Student: The target is a lipid/polyisoprenoid-binding YceI-like domain-containing protein.

Target sequence: MAGFSGKWDMVTKSPMGAQSSTLDLQESGGSITGSTTSPMVGTLTLENGKASGRSATWTVKMTVPMPLTLDAQVTLDSDDTFAGTVKAGAFGSWPVTGKRAS

Starting nanobody, numbered sequentially along the chain: QVQLQESGGGLVQPGGSLRLSCAASGRTISDFAMSWFRQAPGKEREFVAVAGRSGDETFYADSVQGRFTVSRDDAKNTVYLQMNSLKPEDTAVYYCAIMLIIAAGVAFGYWGQGTQVTVSS

Modelled complex:
Amino acid sequence: MAGFSGKWDMVTKSPMGAQSSTLDLQESGGSITGSTTSPMVGTLTLENGKASGRSATWTVKMTVPMPLTLDAQVTLDSDDTFAGTVKAGAFGSWPVTGKRAS
Amino acid sequence: QVQLQESGGGLVQPGGSLRLSCAASGRTISDFAMSWFRQAPGKEREFVAVAGRSGDETFYADSVQGRFTVSRDDAKNTVYLQMNSLKPEDTAVYYCAIMLIIAAGVAFGYWGQGTQVTVSS
């Protein structure tokens, strides 16, 4: 099934090299649930995930090392790729891409 | 490539103050949030403070809130940690790092060698 369900690799190119994180998403009835995992912060559960058409939004609340709310908005480029932005409150926003892992 | 060099550590009595500096080279810090961490003997490295790209966006660990102030001077490519009302539990090696916001959280990098702070009577 096309859509957001499944496992995804997100990659950000940075001055420190490629920064990777993973998503495990489940889309049902216009809702998105799941989790995201990164080396520094571990695994965090998504909140308020919603899908509409080929777009999705969700929130991740990080508490360690500091409280930070991350709001994602992405759109599928293909069945296996997406692009979008993540906003981190007062710390700004940046573009992100995802590629289906399996 | 970015290199970070911490300085300003030393021995201080409880209640005293120190100002740490973190000088960056290879790249300007104006594009990055800058953070401080510390590591006490036998403990994991822990977050202390972060300054966003604007000097107005700061955050502090509960244990240092109200006593420590992070600031930056982008013209000197340097970030500072003013540490007041120091306590023995502040004894640690202090490190600065670049903080990047990524899609699933944050990443820290370009750690320096650290500077020792010792608070002892």
């Amino acid at each position: 099934m096309a859509g957001f369900s499944g496992k995804w690799d997100m990659v950000t190119k940075s001055p420190m090299g490629a920064q990777s994180s993973t998503l495990d998403l489940q889309e049902s009835g216009g809702s998105i649930t799941g989790s995201t995992t990164s080396p520094m912060v571990g695994t965090l559960t998504l909140e308020n995930g919603k899908a509409s058409g080929r777009s999705a939004t969700w929130t991740v609340k990080m508490t360690v090392p500091m409280p930070l709310t991350l709001d994602a908005q992405v759109t599928l480029d293909s069945d296996d790729t997406f692009a979008g932005t993540v906003k981190a409150g007062a710390f700004g926003s940046w573009p992100v891409t995802g590629k289906r892992a399996s | 490539q970015v290199q970070l060099q911490e300085s300003g550590g030393g021995l201080v009595q409880p209640g005293g103050s120190l100002r740490l500096s973190c000088a960056a080279s290879g790249r300007t810090i104006s594009d990055f949030a800058m953070s401080w961490f510390r590591q006490a003997p036998g403990k994991e490295r822990e977050f202390v403070a972060v300054a966003g790209r604007s000097g107005d966006e700061t955050f502090y660990a509960d244990s240092v809130q109200g006593r420590f102030t992070v600031s930056r001077d982008d013209a000197k490519n340097t970030v500072y940690l003013q540490m007041n009302s120091l306590k023995p539990e502040d004894t640690a090696v202090y490190y600065c790092a670049i903080m990047l916001i990524i899609a699933a959280g944050v990443a820290f990098g370009y750690w320096g060698q650290g500077t020792q702070v010792t608070v002892s009577s």

Every structure and outcome here is a computed prediction, with no laboratory measurement behind it.

How would you categorise the binder replacement Ala103Val: affinity-enhancing, reducing or neutral?

Tutor: Affinity-reducing, by prediction, so the starting design remains the running best. Ala103 in CDR3 rests against target Met10, whereas with valine the binder has no reliable modelled placement. Branching close to the backbone may be awkward here.

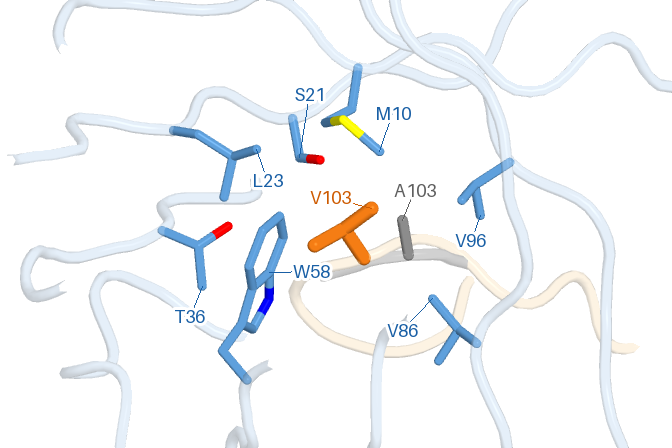
Ala103Val is shown with the old side chain gray, the new one orange and target residues, including Met10 and Val96, blue. Only one of the repeated predictions is pictured each time, with dashes for its possible hydrogen bonds; the text follows the consensus of the predictions, so the two can differ.

Student: True or false: combining Phe59Ile, Ala107Leu, Gly109Asp and Tyr110Pro strengthens binding.

Tutor: True, predicted binding improves greatly, and all four enter the running best. In CDR2, position 59 keeps target Met66 and trades Pro67 for Phe91. In CDR3, Ala107 only grazes the target, while Leu107 lies against its Gln19 and Met40, plausibly burying more nonpolar surface. Position 109 skims target Met16 either way.

Pro110 gives up tyrosine's packing on target Pro15 and Met16 and its hydrogen bond to the Pro15 backbone. However, binder Arg27 now bonds to that backbone, and binder Val2 and Phe32 reach Met16. No single replacement can take the credit.

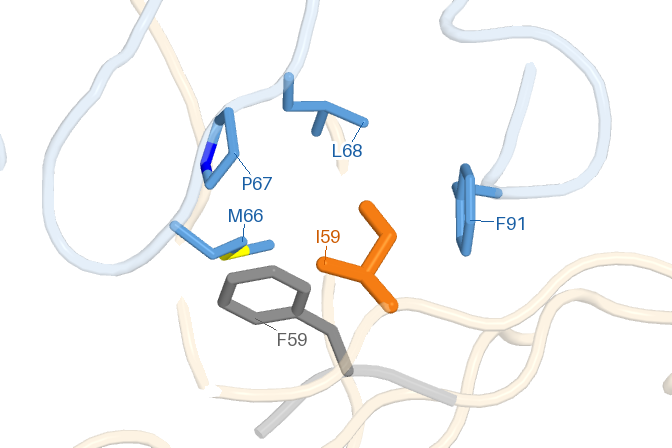
Phe59Ile is shown with target Met66, Pro67, Leu68 and Phe91.

Student: Which way does binding move with Val50Leu, Gly52Ser, Arg53Gln and Ala104Asp together?

Tutor: Downward in the prediction, so none is kept. In CDR2, Leu50 retains target Phe91, Ser52 gains packing against Ala90 and Phe91, and position 53 stays peripheral. Asp104 in CDR3 hydrogen-bonds to target Thr36 and Ser38, which alanine only brushes. Meanwhile, binder Met99 leaves target Met66 and Phe91 for Leu68. That shift, or the cost of burying a charge, may outweigh the new bonds.

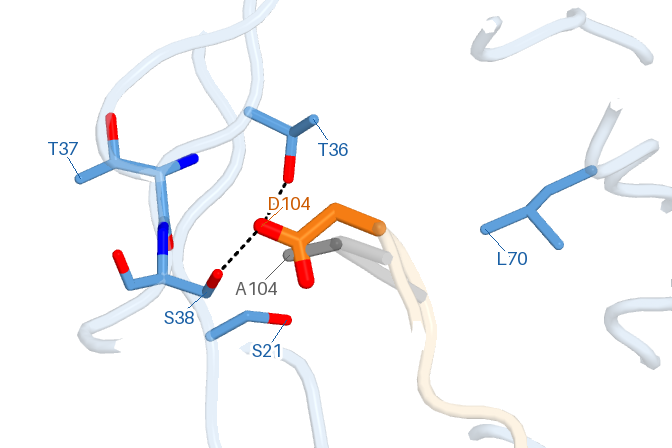
Ala104Asp appears among target Ser21, Thr36, Thr37, Ser38 and Leu70.

Student: Characterise the effect of Ala103Leu.

Tutor: Neutral: predicted binding is about the same, and alanine stays. Leucine keeps target Met10 and reaches Trp58, Ala72, Phe82, Val86 and Val96, so size alone is unlikely to explain valine's result. But position 103 loses its backbone hydrogen bond to target Thr12, and binder Arg27 loses its bond to target Pro15, perhaps cancelling the hydrophobic gain.

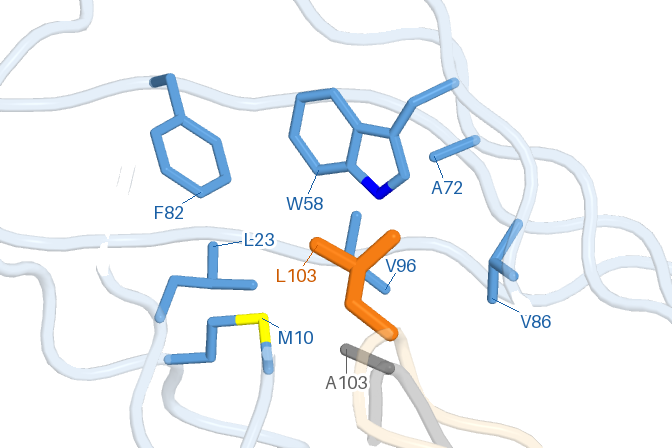
Ala103Leu is shown with target residues including Met10, Trp58, Phe82 and Val96.

Student: Would Val50Leu alone make the binder better?

Tutor: Probably not; it looks far worse, so valine stays. Both side chains meet target Phe91, but binder Met99 again abandons target Met66 and Phe91 for Leu68, and binder Arg27 loses its hydrogen bond. The longer leucine may disturb its neighbours' packing.

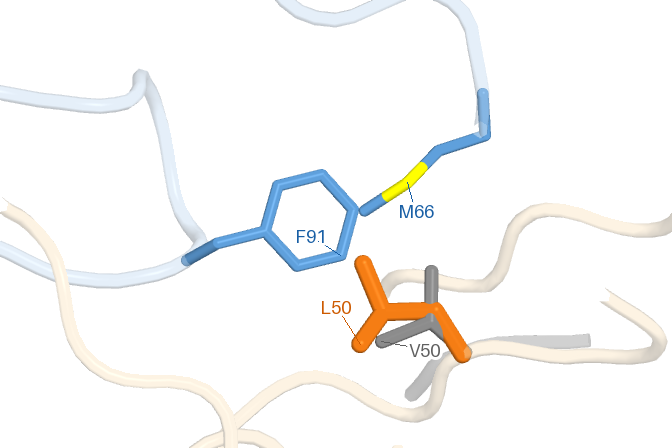
Val50Leu is shown beside target Met66 and Phe91.

Student: Would dropping Pro110Thr from the panel mean missing a better binder?

Tutor: No, predicted binding declines sharply, and proline stays. Proline only brushes target Met16, and threonine makes no lasting contact. Elsewhere, binder Val2, Arg27 and Phe47 lose their respective contacts with target Met16, Pro15 and Pro65, although other contacts form. Proline's rigid ring may help by shaping the base of CDR3.

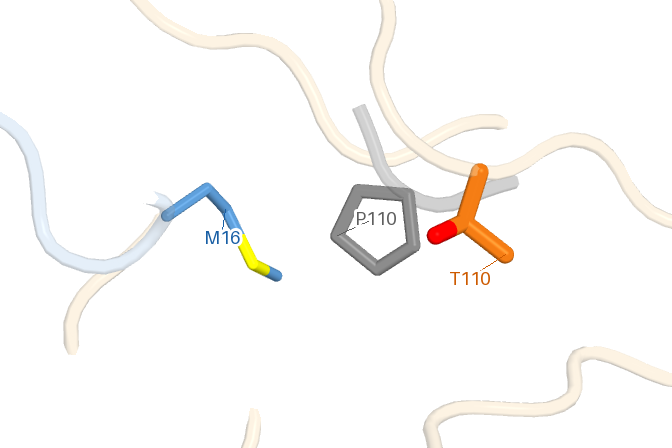
Pro110Thr is shown with target Met16.

Student: Categorise the candidate carrying Leu100Asn, Ile101Gly, Gly105Lys and Leu107Phe.

Tutor: Strongly affinity-reducing, by prediction, so it is set aside. In the running best, Leu100 meets target Met16, Ile101 meets target Ala88 and Trp94, and Leu107 meets target Gln19 and Met40. Gly105 lies near target Val41, Met62 and Leu70. The altered CDR3 yields no trustworthy complex. Removing hydrophobic side chains and putting a charge in oily surroundings could both hurt, but their effects cannot be separated.

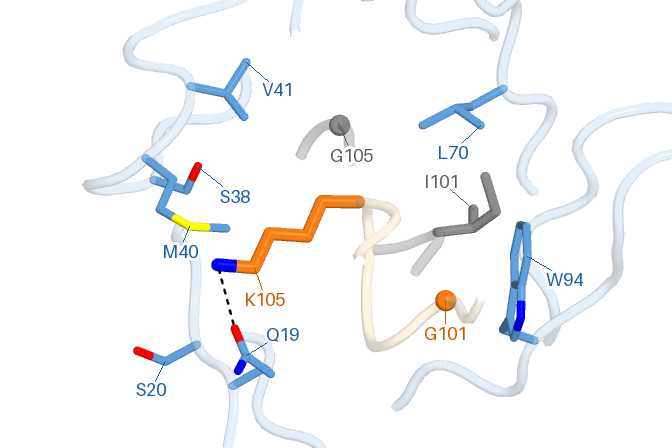
Gly105Lys and Ile101Gly appear with target residues including Met40, Val41, Leu70 and Trp94.

Student: True or false: Ala51Leu strengthens binding.

Tutor: False; modelled binding gets weaker, so alanine remains. Either residue at this CDR2 position makes only glancing contact with target Phe91, and the contacts do not explain the decline.

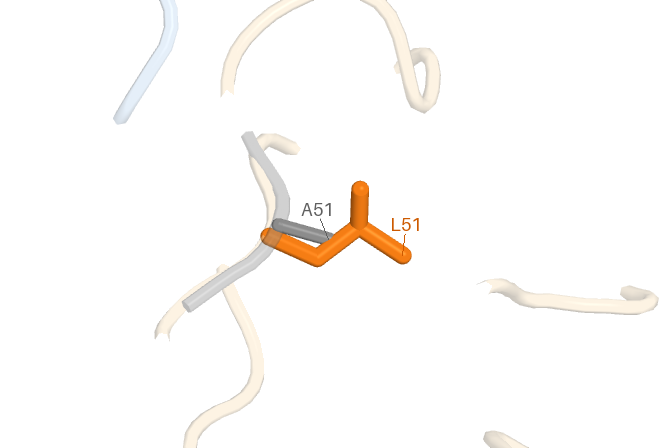
Ala51Leu is shown with no target residue near enough to draw.

Student: For Phe32Leu, what is the direction of any change?

Tutor: Upward: predicted binding improves, and Leu32 joins the running best. This CDR1 position sits against target Pro15 and Met16 before and after, while binder Arg27 gains contact with Met16. The smaller hydrophobic side chain may let CDR1 settle more closely around that target loop.

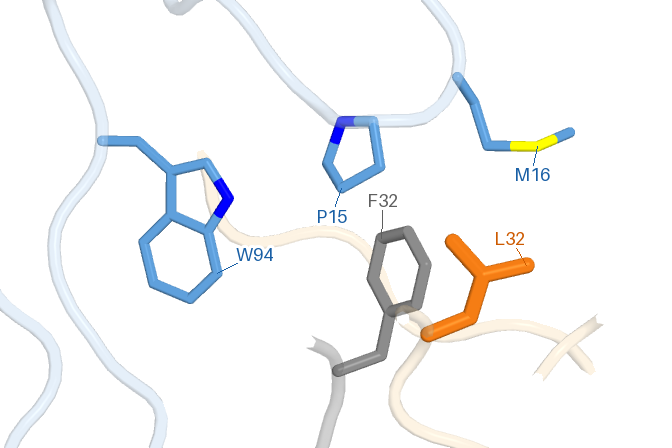
Phe32Leu is shown with target Pro15, Met16 and Trp94.

Student: How would you characterise Ile101Thr?

Tutor: Very unfavourable: predicted binding suffers badly, and isoleucine stays. Ile101 nestles against target Ala88 and Trp94, while the threonine candidate cannot be placed with confidence. Threonine is also branched, but smaller and polar, which suggests that this patch needs a substantial nonpolar partner.

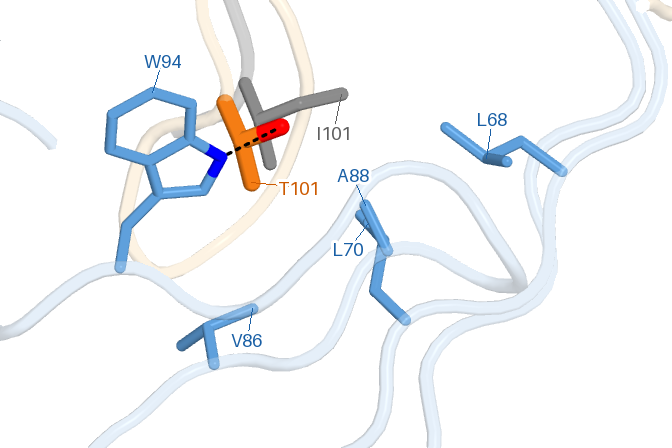
Ile101Thr appears among target Leu68, Leu70, Val86, Ala88 and Trp94.

Student: Would Val106Leu improve the binder?

Tutor: Probably not; it looks much worse and is not kept. Val106 in CDR3 contacts target Met62. Leucine adds target Met66 and Leu68, but binder Met99 loses its hold on Met66. The extra reach may come at a neighbour's expense.

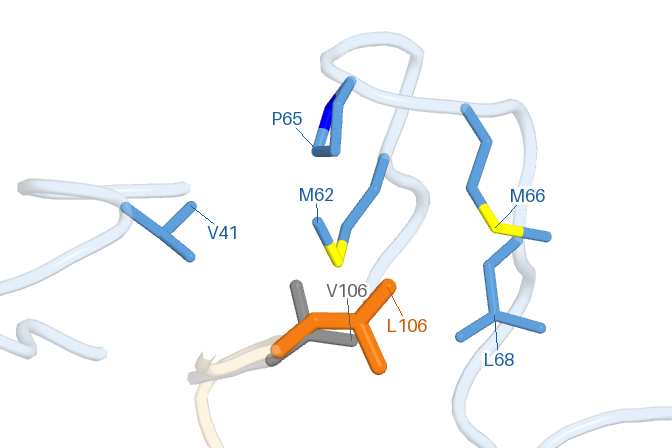
Val106Leu is shown with target Val41, Met62, Pro65, Met66 and Leu68.

Student: If I leave out Val106Ile, do I miss a better binder?

Tutor: No, computed binding falls steeply here too, so valine remains. Isoleucine keeps target Met62 and adds Leu68, but binder Met99 again loses target Met66, and binder Phe47 loses target Pro65. Both larger side chains seem to crowd a space that valine already fits.

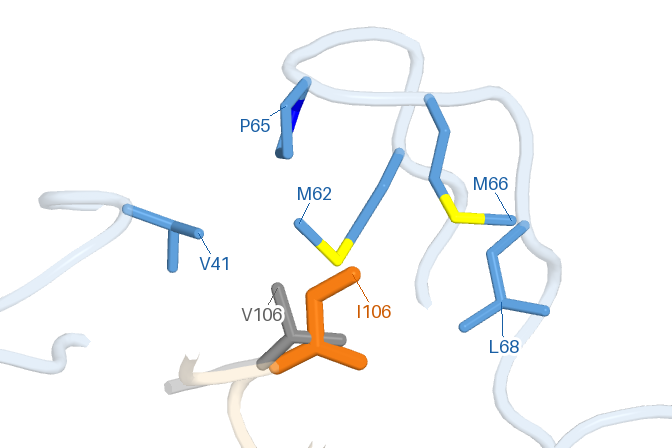
Val106Ile appears with target Val41, Met62, Pro65, Met66 and Leu68.

Student: Which category fits Leu32Val, Val50Phe, Ile101Leu and Ala104His together?

Tutor: Affinity-reducing, by a large predicted margin, and none carries forward. In the running best, position 32 touches target Pro15 and Met16, 50 touches Phe91, 101 touches Ala88 and Trp94, and 104 touches Thr36. The candidate has no dependable bound arrangement. Bulky rings at 50 and 104 might be hard to accommodate, but no replacement can be singled out.

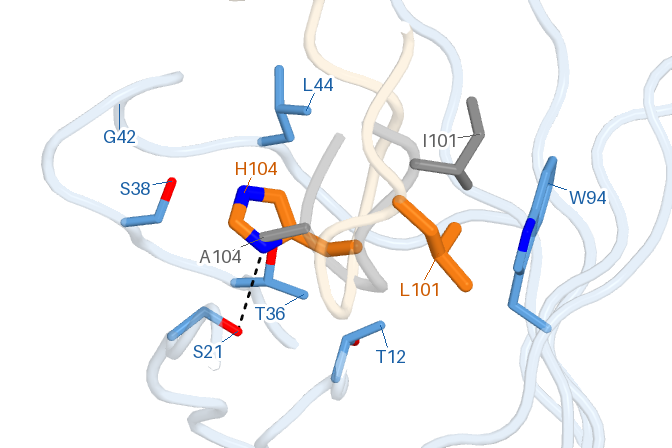
Ala104His and Ile101Leu are shown with target residues including Thr12, Thr36, Ser38 and Trp94.

Student: True or false: Asp56Ser strengthens binding.

Tutor: True, binding is predicted to improve, and Ser56 enters the running best. Asp56 in CDR2 presses against target Ala90, which serine hardly reaches. Removing a charge from beside a nonpolar residue may lower the cost of shedding water, even though contact decreases.

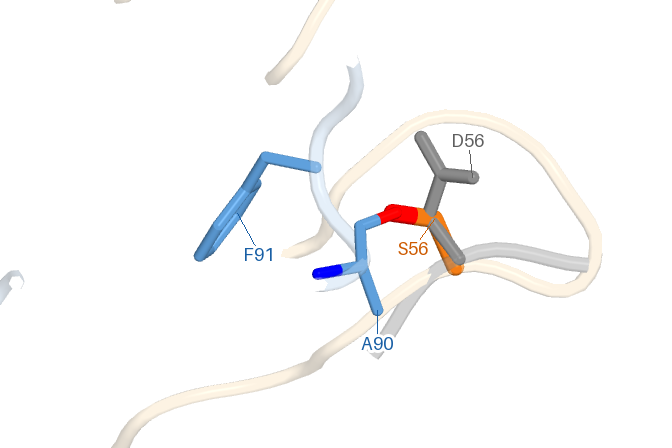
Asp56Ser is shown beside target Ala90 and Phe91.

Student: Which way does Leu100Pro move binding?

Tutor: Far downward, by prediction, so leucine stays. Leu100 leans on target Met16, and with proline no convincing complex emerges. Proline shortens the side chain, removes a backbone hydrogen-bond donor and restricts the loop, any of which could upset this stretch of CDR3.

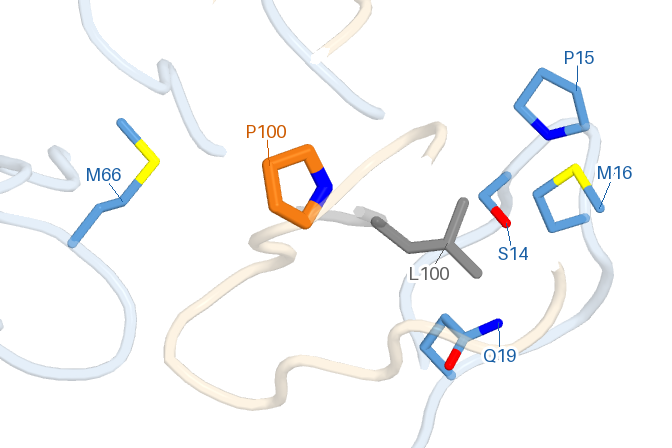
Leu100Pro appears with target Ser14, Pro15, Met16, Gln19 and Met66.

Student: Characterise the effect of Arg53Met.

Tutor: Neutral: expected binding is essentially unaltered, and arginine is retained. Arg53 in CDR2 hydrogen-bonds to the backbone of target Phe91, whereas methionine merely skims Phe91 and Trp94. That bond apparently brings little net benefit, perhaps because water competes for it.

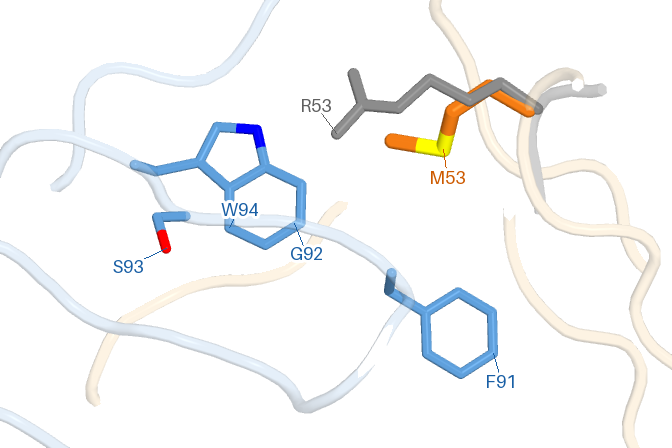
Arg53Met is shown with target Phe91, Gly92, Ser93 and Trp94.

Student: Would Ile102Val make the binder better?

Tutor: Probably not; it looks far worse, so isoleucine stays. Both residues at this CDR3 position contact target Thr12 and Gln19. Losing one carbon might loosen the fit, but the contacts do not account for so large a drop.

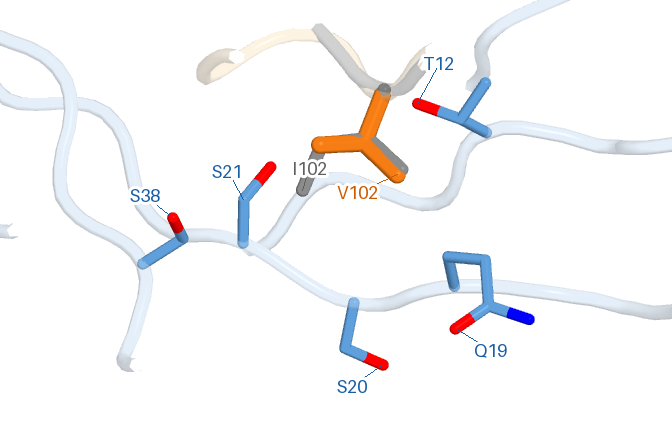
Ile102Val appears among target Thr12, Gln19, Ser20, Ser21 and Ser38.

Student: Which design comes out best overall?

Tutor: The one carrying Phe32Leu, Asp56Ser, Phe59Ile, Ala107Leu, Gly109Asp and Tyr110Pro. It is predicted to bind far better than the start, with a confidently modelled interface.

Its sequence is: QVQLQESGGGLVQPGGSLRLSCAASGRTISDLAMSWFRQAPGKEREFVAVAGRSGSETIYADSVQGRFTVSRDDAKNTVYLQMNSLKPEDTAVYYCAIMLIIAAGVLFDPWGQGTQVTVSS

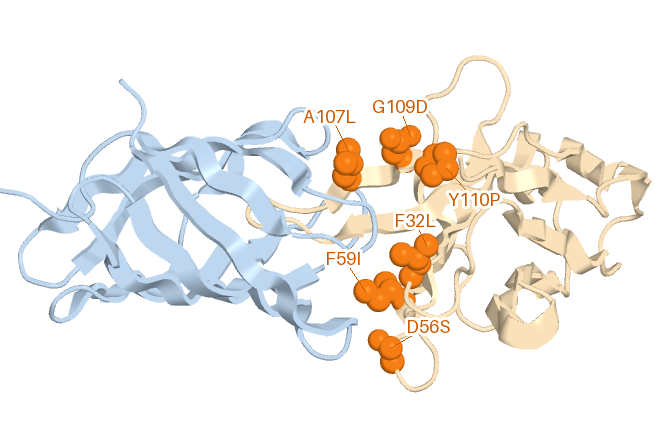
The whole final complex shows the target in pale blue and the binder in pale orange, with side chains that differ from the start as orange spheres.

Student: So what does this target want from a binder?

Tutor: The predictions favor a hydrophobic CDR3 with closely matched side-chain sizes. That means binder Leu100 against target Met16, Ile101 against Ala88 and Trp94, Ile102 against Thr12 and Gln19, and Val106 against Met62. Alanine suffices at 103, where leucine gives no net gain and valine does worse. Binder Leu107 and Phe108 cover target Met40, and proline is preferred to threonine at 110.

Around that core, they favor binder Leu32 and Arg27 on the target's Pro15 and Met16 loop, binder Val50, Ile59 and Met99 around target Phe91, and a small, uncharged serine at 56. The binder's framework Phe37 and Phe47 cover target Pro65.

They argue against a polar residue at 101, proline at 100, shortening 102, and extra bulk at 50, 51 or 106. Added contacts alone are a poor guide: every candidate modelled with binder Met99 pulled away from target Met66 fares worse, whatever it gains elsewhere.